The surface we are covering lies on CheB, a chemotaxis methylesterase, here from the Bacteroidota/Chlorobiota group. It consists of one helix, the start of another, and the loops leading into them, with hydrophobic side chains in the middle and charged ones around the rim. The structures and binding effects we will discuss are computed estimates, and only experiments could confirm them.

Here is the target: MEKLNILVVDDSQSFREIITEFLKEQNEVGEVLTAKSGNEAIELLKKFLPNVILMDIVMPGLNGFETSEIIRKEHPLIPIIVLSGNEITDADEMVKKLNLNGYISKLNIMRELMPMIFKSIRKN

And here is the starting minibinder, 83 residues long: GALEEAREFKGFIERVLAKARLPPDAMETPFHILREMAYAFFSLVAADSPTGRLSPEVLAVKNETLAAIDRHQREHRARVAAQ

Predicted structure:
């Protein structure tokens, strides 16, 4: 039974806990680690290689696109799915520019997150 | 269908609310997030329907979900006020 290990990067403690609860309820999911910042995510990736990264865009310091760009250079094969709090007009362009694996609204994780994860992994 | 999906969503919200240690903070951020998620979820369910509206049964589940969030927020406020 192959389980998906997931890294969630988001500066909101409340959201990290909600999405972790959701992910842990999914039979396909193994370990869920969280990072509260881009820098913490980069450090965790030295020790933990997830099957997919869920990346919040708006974070203090290193934002999600900047973090994704750094991660993509060192881990080009790990899918990165962007989590957005609002529809951003530049999100589609940045996802394409950085060759990221898609984006979804943080409010729609129940319906949209697992299908997007499965899509990103099947393409790999 | 839609009713089963709505009940599953309500169940998830209730399990999150039932955790003993949602982070207590003065801004009540967890309850705001859960409420926004509920509005988004039921908006999508309505948009998927043939009429663009929630059935009476799904609407009842929406109202029960929002009421659960409101009740837990009030209980949290009471616990914080008591110490």
């Amino acid at each position: 039974m192959e389980k998906l290990n997931i890294l969630v990067v988001d500066d909101s403690q409340s959201f990290r806990e909600i999405i972790t609860e959701f992910l842990k309820e999914q039979n396909e999911v193994g370990e869920v680690l969280t990072a509260k910042s881009g820098n913490e995510a980069i450090e965790l990736l030295k020790k933990f290689l997830p099957n997919v990264i869920l990346m919040d865009i708006v974070m203090p310091g290193l934002n999600g696109f900047e973090t994704s760009e750094i991660i993509r250079k060192e881990h080009p094969l790990i899918p990165i799915i962007v989590l957005s709090g609002n529809e951003i007009t530049d999100a589609d362009e940045m996802v394409k520019k950085l060759n990221l694996n898609g984006y979804i609204s943080k409010l729609n994780i129940m319906r949209e997150l697992m299908p997007m994860i499965f899509k990103s992994i099947r393409k790999n | 269908g839609a009713l089963e999906e709505a009940r599953e969503f309500k169940g998830f919200i209730e399990r999150v609310l039932a955790k003993a240690r949602l982070p207590p903070d003065a801004m009540e951020t967890p309850f705001h997030i859960l409420r926004e998620m509920a509005y988004a979820f039921f908006s999508l369910v309505a948009a998927d329907s043939p009429t663009g509206r929630l059935s009476p049964e799904v609407l009842a589940v929406k109202n029960e979900t929002l009421a659960a969030i409101d009740r837990h927020q009030r209980e949290h406020r009471a616990r914080v006020a008591a110490q």

The binder's first helix lays F9 and F12 against target M110, with F12 also reaching I18, E21 and F22. Its second helix sets I33, L34 and M37 against target I18. At the rim, binder R15 and K19 pair with target E25 and E21, while binder E5 and D48 both pair with target R111. Substitutions are always in the binder, and each design is built on and compared with the best so far, which we will call the template.

We begin with E5→T and D48→E, and the design ranks far worse. Both original residues form salt bridges with target R111. Threonine gives up the charge, whereas glutamate keeps it on a longer arm. No reliable pose emerges, so we cannot see what either does.

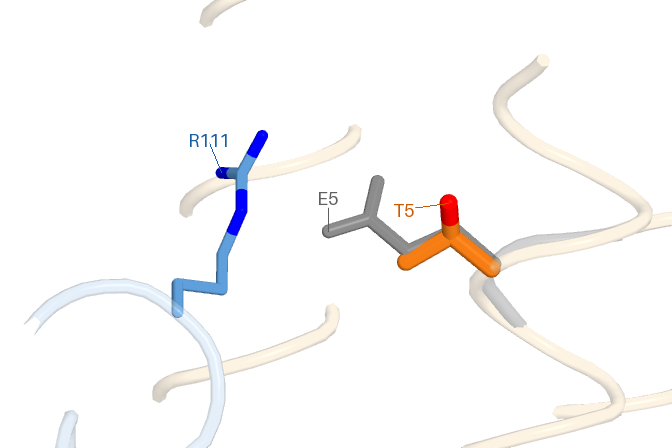
E5→T near target R111, with the variant laid onto the earlier pose; in close-ups the old side chain is gray, the new one orange and target residues blue. Throughout, dashed lines are the polar contacts of just the one model drawn; only those that persist from model to model count as bonds in the text.

With E5→F and R21→Y, predicted binding is much weaker. F5 rests against target M110 and R111, but a ring cannot supply the salt bridge. In the binder's loop, R21 only grazes target E17, and tyrosine finds no steady partner. The added packing may be a poor trade for the lost charges.

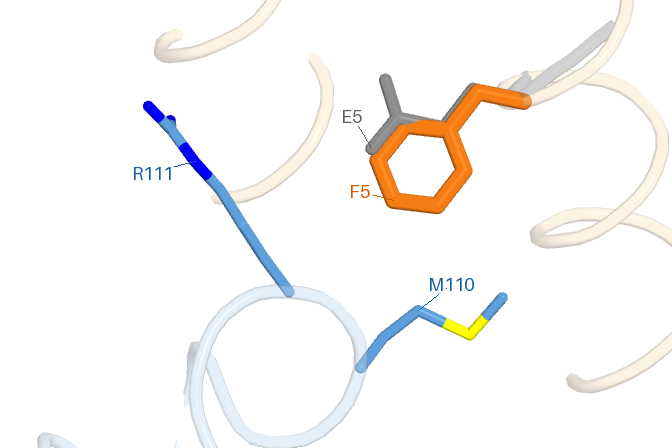
E5→F with target M110 and R111.

Next come E5→D and L22→S, which rank worse. Aspartate keeps the charge but makes no lasting contact with target R111, probably because it is too short. Serine loses L22's faint touch on target E17. Binder M27 picks up that glutamate, while I33 leaves target S14.

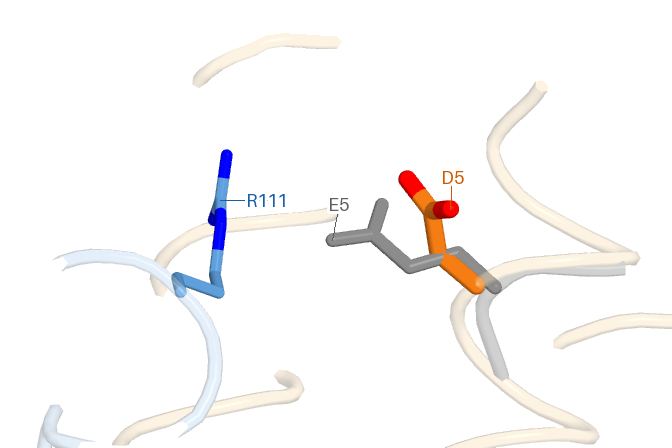
E5→D beside target R111.

Combining E5→D with R15→H and P30→A makes predicted binding far weaker. Here the pose is uncertain. Besides shortening the acid again, we replace the arginine paired with target E25 by a shorter, mostly neutral histidine, and remove the proline ring from target S14. Any of these could contribute.

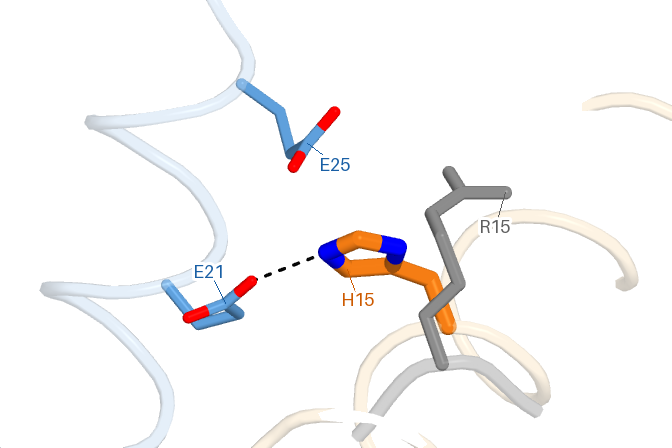
R15→H with target E21 and E25.

The pair E8→L and F12→Y ranks far worse. E8 only brushes target M110, but F12 nestles among I18, E21, F22 and M110. A hydroxyl could be hard to accommodate in that largely hydrophobic hollow, although without a dependable pose this remains a guess.

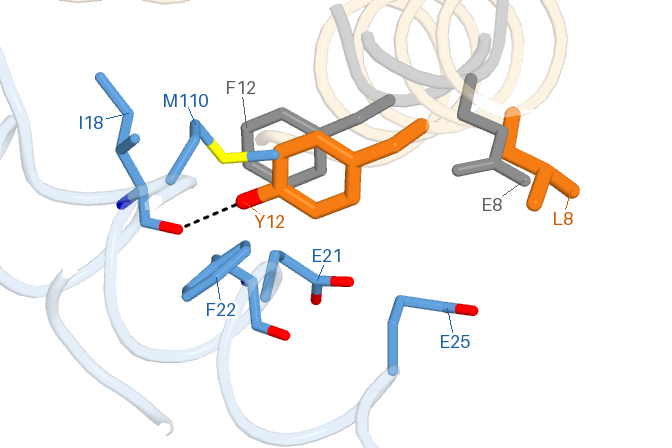
F12→Y and E8→L with target I18, E21, F22, E25 and M110.

For F12→L with L44→I, predicted binding is weaker. Leucine keeps target F22 and M110 and adds E25, but loses I18 and E21, suggesting that it fills the hollow less well. Binder I13 now meets M110, and K19 moves its salt bridge from target E21 to E25. Isoleucine at 44 merely skims target R111, where leucine packed.

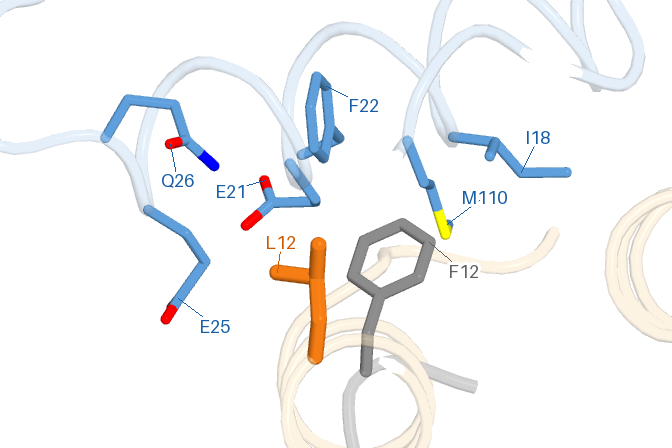
F12→L with target I18, E21, F22, E25, Q26 and M110.

Now take L44→K and D48→W: the design ranks far worse. Both original residues contact target R111, and the new complex cannot be placed with confidence. Putting a positive charge beside an arginine while swapping its acidic partner for a bulky ring is a plausible cause.

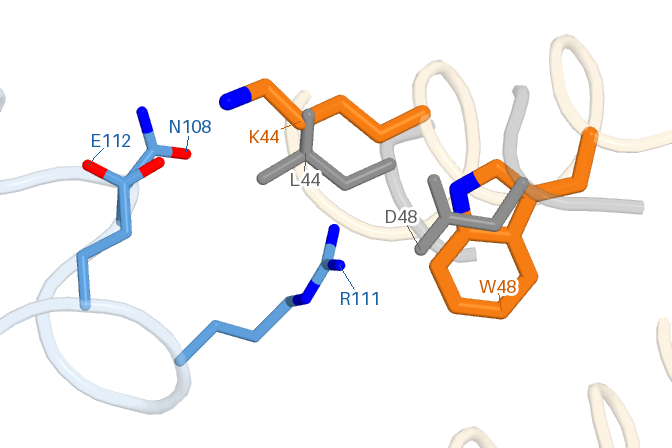
L44→K and D48→W with target N108, R111 and E112.

I33→L together with L44→N leaves predicted binding about the same. Leucine at 33 covers target S14, F15 and I18, as isoleucine does. Asparagine still lies against R111 and adds hydrogen bonds to its backbone and to target N108. New hydrogen bonds need not bring a net gain, perhaps because they replace bonds to water. We still have the starting design as our template.

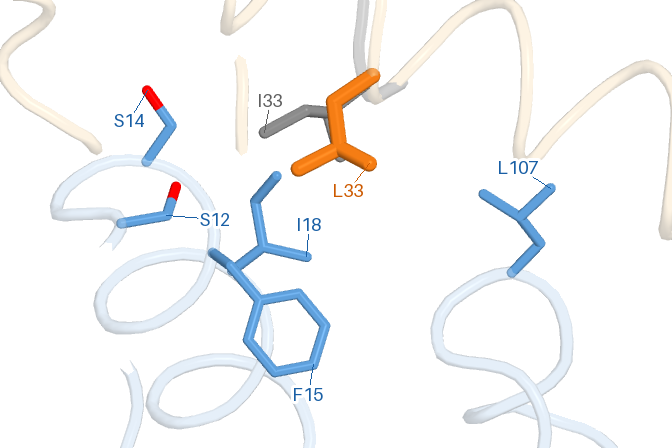
I33→L with target S12, S14, F15, I18 and L107.

With T29→E and L44→Q, the design ranks better. Glutamate keeps threonine's packing on target S14 and adds a hydrogen bond to S12. Glutamine keeps leucine's packing on R111 and adds one to target E112. Each seems long enough to preserve a contact while reaching a polar partner, though we cannot divide the credit. This becomes the template.

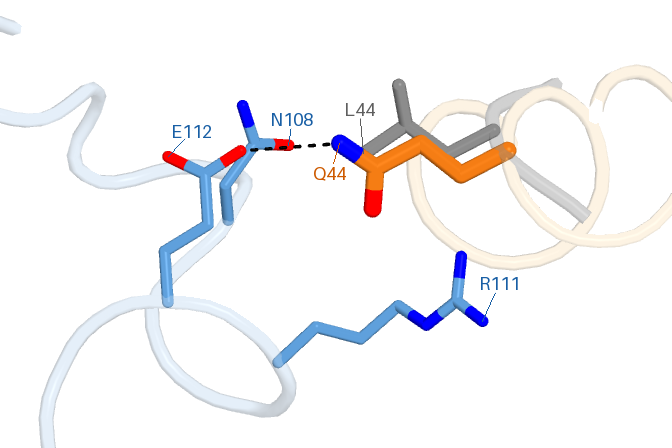
L44→Q with target N108, R111 and E112.

On that template, V16→E, E36→I and Q44→N make predicted binding much weaker. There is no trustworthy pose to inspect. V16 lies against target E21, so an acid there invites repulsion, and isoleucine changes the shape of the side chain resting on target L107. Asparagine at 44 appeared earlier without a net penalty, making it a less likely suspect.

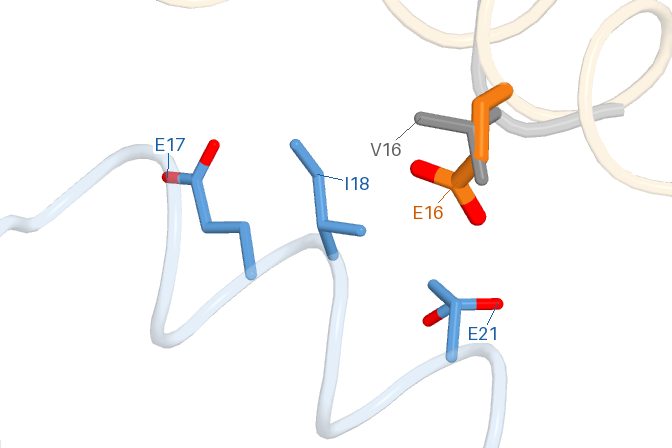
V16→E with target E17, I18 and E21.

R15→A and E36→R rank worse. Alanine touches target E21 but gives up the salt bridge to E25. Arginine at 36 packs against target L107 as glutamate does, while binder I33 slips off target F15. The missing salt bridge is a reasonable explanation, though it is not tested alone.

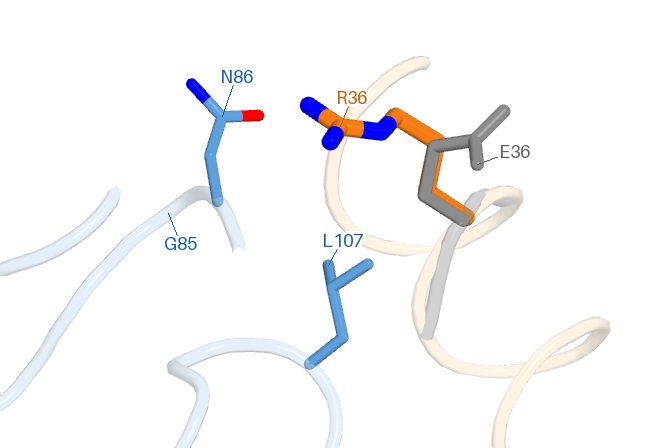
E36→R with target G85, N86 and L107.

Then we have P30→L, H32→Y and A40→S, and predicted binding is stronger. Where proline touched target S14, leucine reaches E17 and the hydrophobic I18. Serine trades alanine's packing on target L107 for a hydrogen bond to N108. Binder A20 and L22 also settle against target E17, with L22 reaching Q13 too. Position 32 has no steady contact before or after. The gain may come from a closer fit along the target helix, and all three substitutions join E29 and Q44 in the new template.

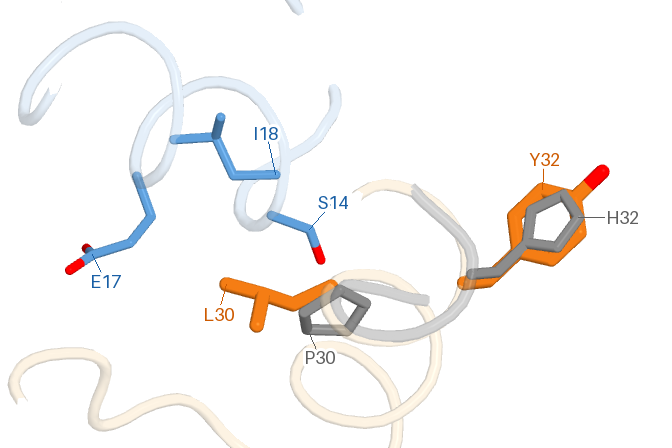
P30→L and H32→Y with target S14, E17 and I18.

L22→Y with I33→V ranks far worse. Tyrosine keeps target E17 but loses Q13, and the smaller valine keeps I18 but no longer reaches F15. Binder A20 and L30 also leave E17. Since leucine preserved the contacts at 33, side-chain length may matter there more than exact shape.

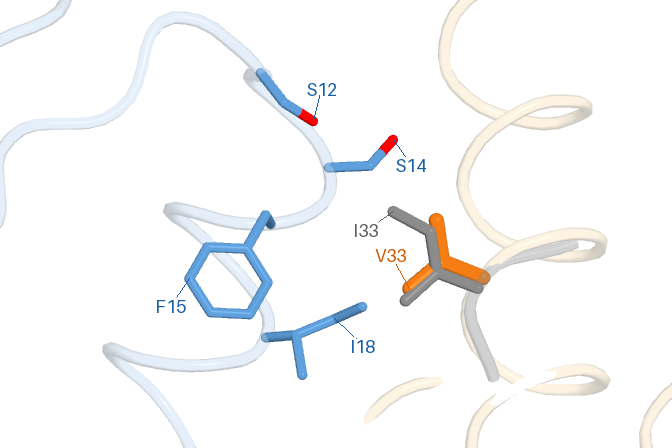
I33→V with target S12, S14, F15 and I18.

Predicted binding is far weaker with V16→Y and V45→Q. Valine at 16 touches only target E21, while tyrosine adds I18 and E17, including a hydrogen bond to the latter. Yet binder A20 and L30 lose E17, so the ring may be crowding its neighbors out. Position 45 stays at the fringe of target R111. A residue can gain contacts while the design as a whole suffers.

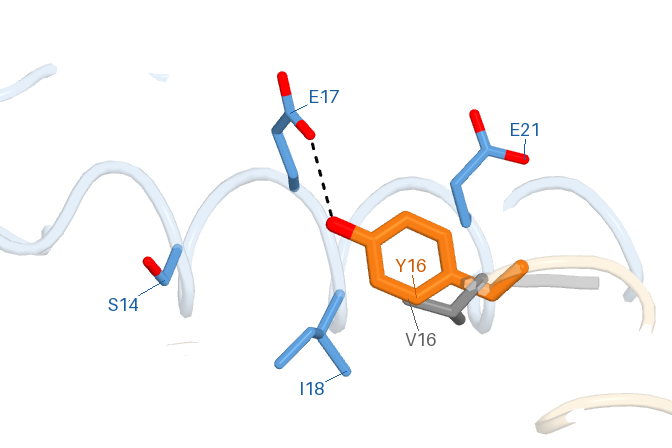
V16→Y with target S14, E17, I18 and E21.

The design with P23→Q and M37→E ranks much worse. Methionine spans target I18, L107 and I109, and glutamate retains only L107. Binder E36 loses that leucine, although S40 gains a hydrogen bond to its backbone. Position 23 gives up only a marginal touch on target Q13, so the likelier problem is a charge placed on a hydrophobic patch.

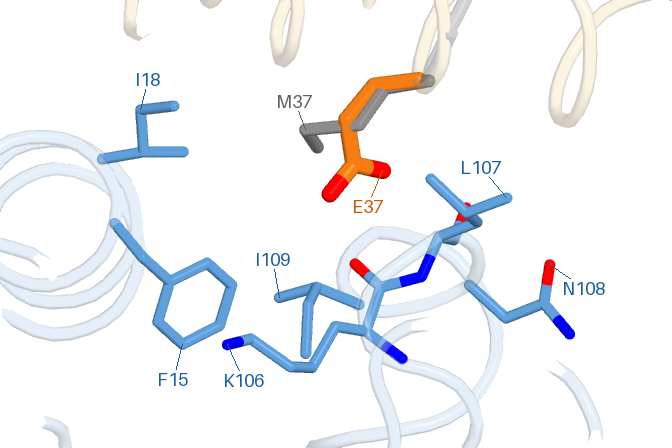
M37→E with target F15, I18, K106, L107, N108 and I109.

After K19→H, A26→R and E29→R, predicted binding is much weaker. Histidine loses the salt bridge to target E21, and arginine at 29 loses the hydrogen bonds to target S12 and S14. R26 keeps the backbone hydrogen bond to S14 and adds packing on Q13. That apparently cannot compensate, especially as binder A20 and L30 leave target E17 and I33 leaves F15.

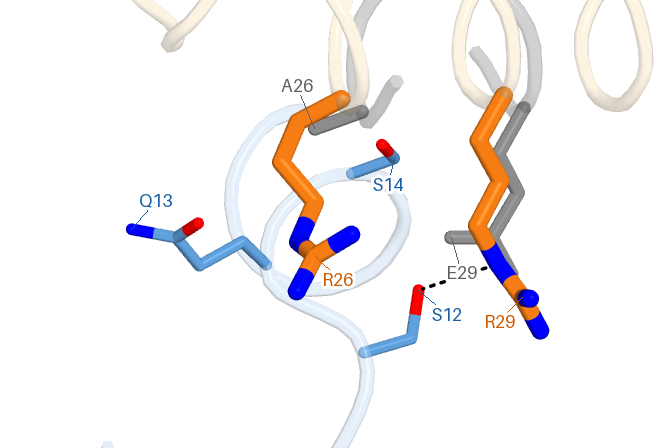
E29→R and A26→R with target S12, Q13 and S14.

Consider L22→R and E29→Q, which rank far worse. Arginine gives up target Q13 but gains a salt bridge to E17 and a hydrogen bond to S14. Glutamine, despite its similar size, loses glutamate's hydrogen bonds to S12 and S14, hinting that those hydroxyls prefer a carboxylate. Again binder A20, L30 and I33 shed contacts.

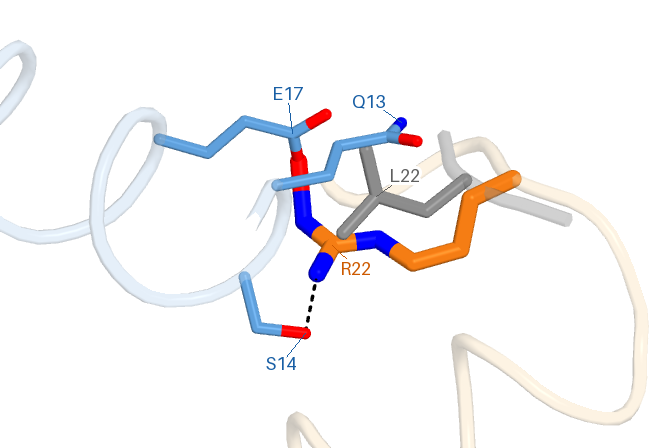
L22→R with target Q13, S14 and E17.

With E5→S, K19→E and L22→E, predicted binding is far weaker. The binder adopts a different pose, in which E22 hydrogen-bonds to target S12 and S14. Serine loses the salt bridge to R111, and E19 loses the one to E21 and sits near target E17, like charge against like. Those electrostatic costs probably outweigh the new bonds.

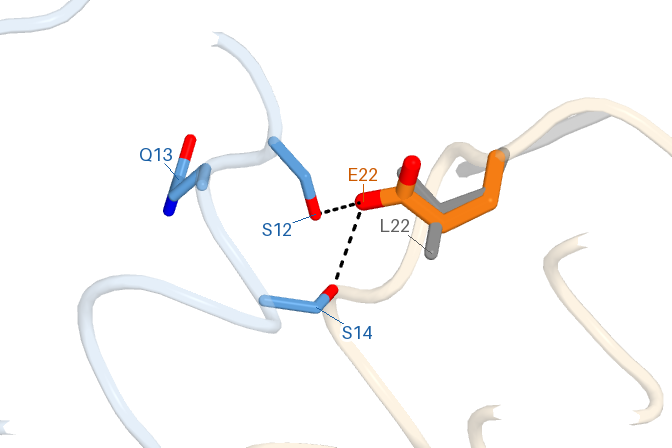
L22→E with target S12, Q13 and S14, the old binder laid onto the new pose.

Y39→E, D48→E and T51→D rank about level with the template, which stays. Positions 39 and 51 have no steady target contact either way, and E48 keeps the salt bridge to R111. This suggests that when E5→T and D48→E came together, the trouble lay at position 5, although the template has since changed.

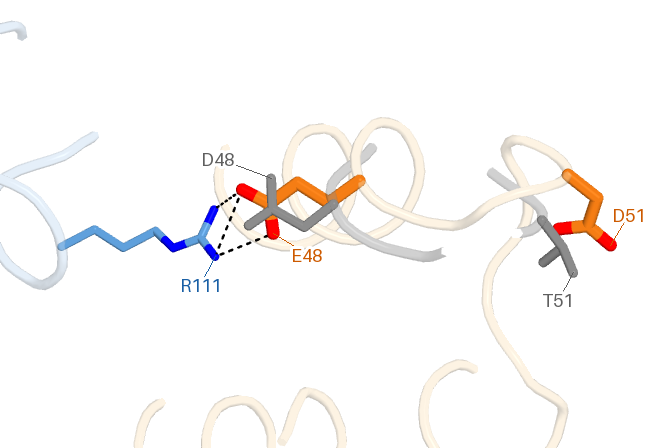
D48→E and T51→D with target R111.

The best design overall therefore carries T29→E, P30→L, H32→Y, A40→S and L44→Q. It ranks far better than the start, and its interface is predicted with confidence. In this model Q44 still packs against target R111, but its hydrogen bond goes to N108.

Here is its sequence: GALEEAREFKGFIERVLAKARLPPDAMEELFYILREMAYSFFSQVAADSPTGRLSPEVLAVKNETLAAIDRHQREHRARVAAQ

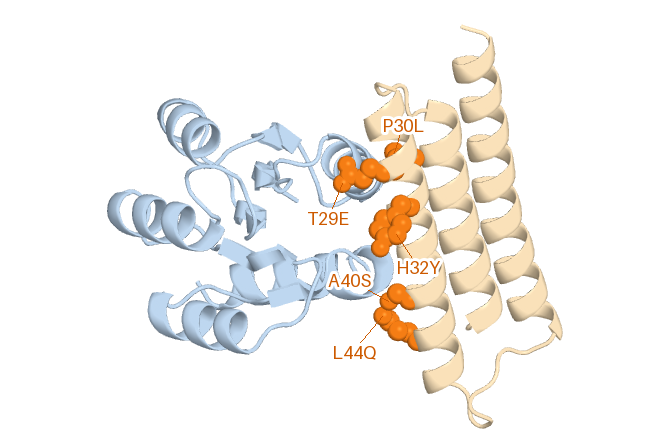
The whole final complex, with the target pale blue, the binder pale orange and side chains that differ from the start as orange spheres.

So what does this target want? Remembering that these substitutions all came in groups, the predictions favor a hydrophobic center: binder F9 and F12 on target M110, and L30, L34, M37 and isoleucine or leucine at 33 around target I18. They favor complementary charges at the rim, with R15 and K19 facing target E25 and E21, and target R111 held between a glutamate at 5 and either acid at 48. Between these regions they favor polar groups that reach a partner, namely E29 for target S12 and S14, and S40 and Q44 for N108, along with modest hydrophobic side chains at 16 and 22.

They disfavor shrinking the central side chains, putting a charge at 37, breaking the rim's salt bridges, and facing a target charge with one of the same sign. And they give little reward for a new contact that comes at the cost of the packing around it.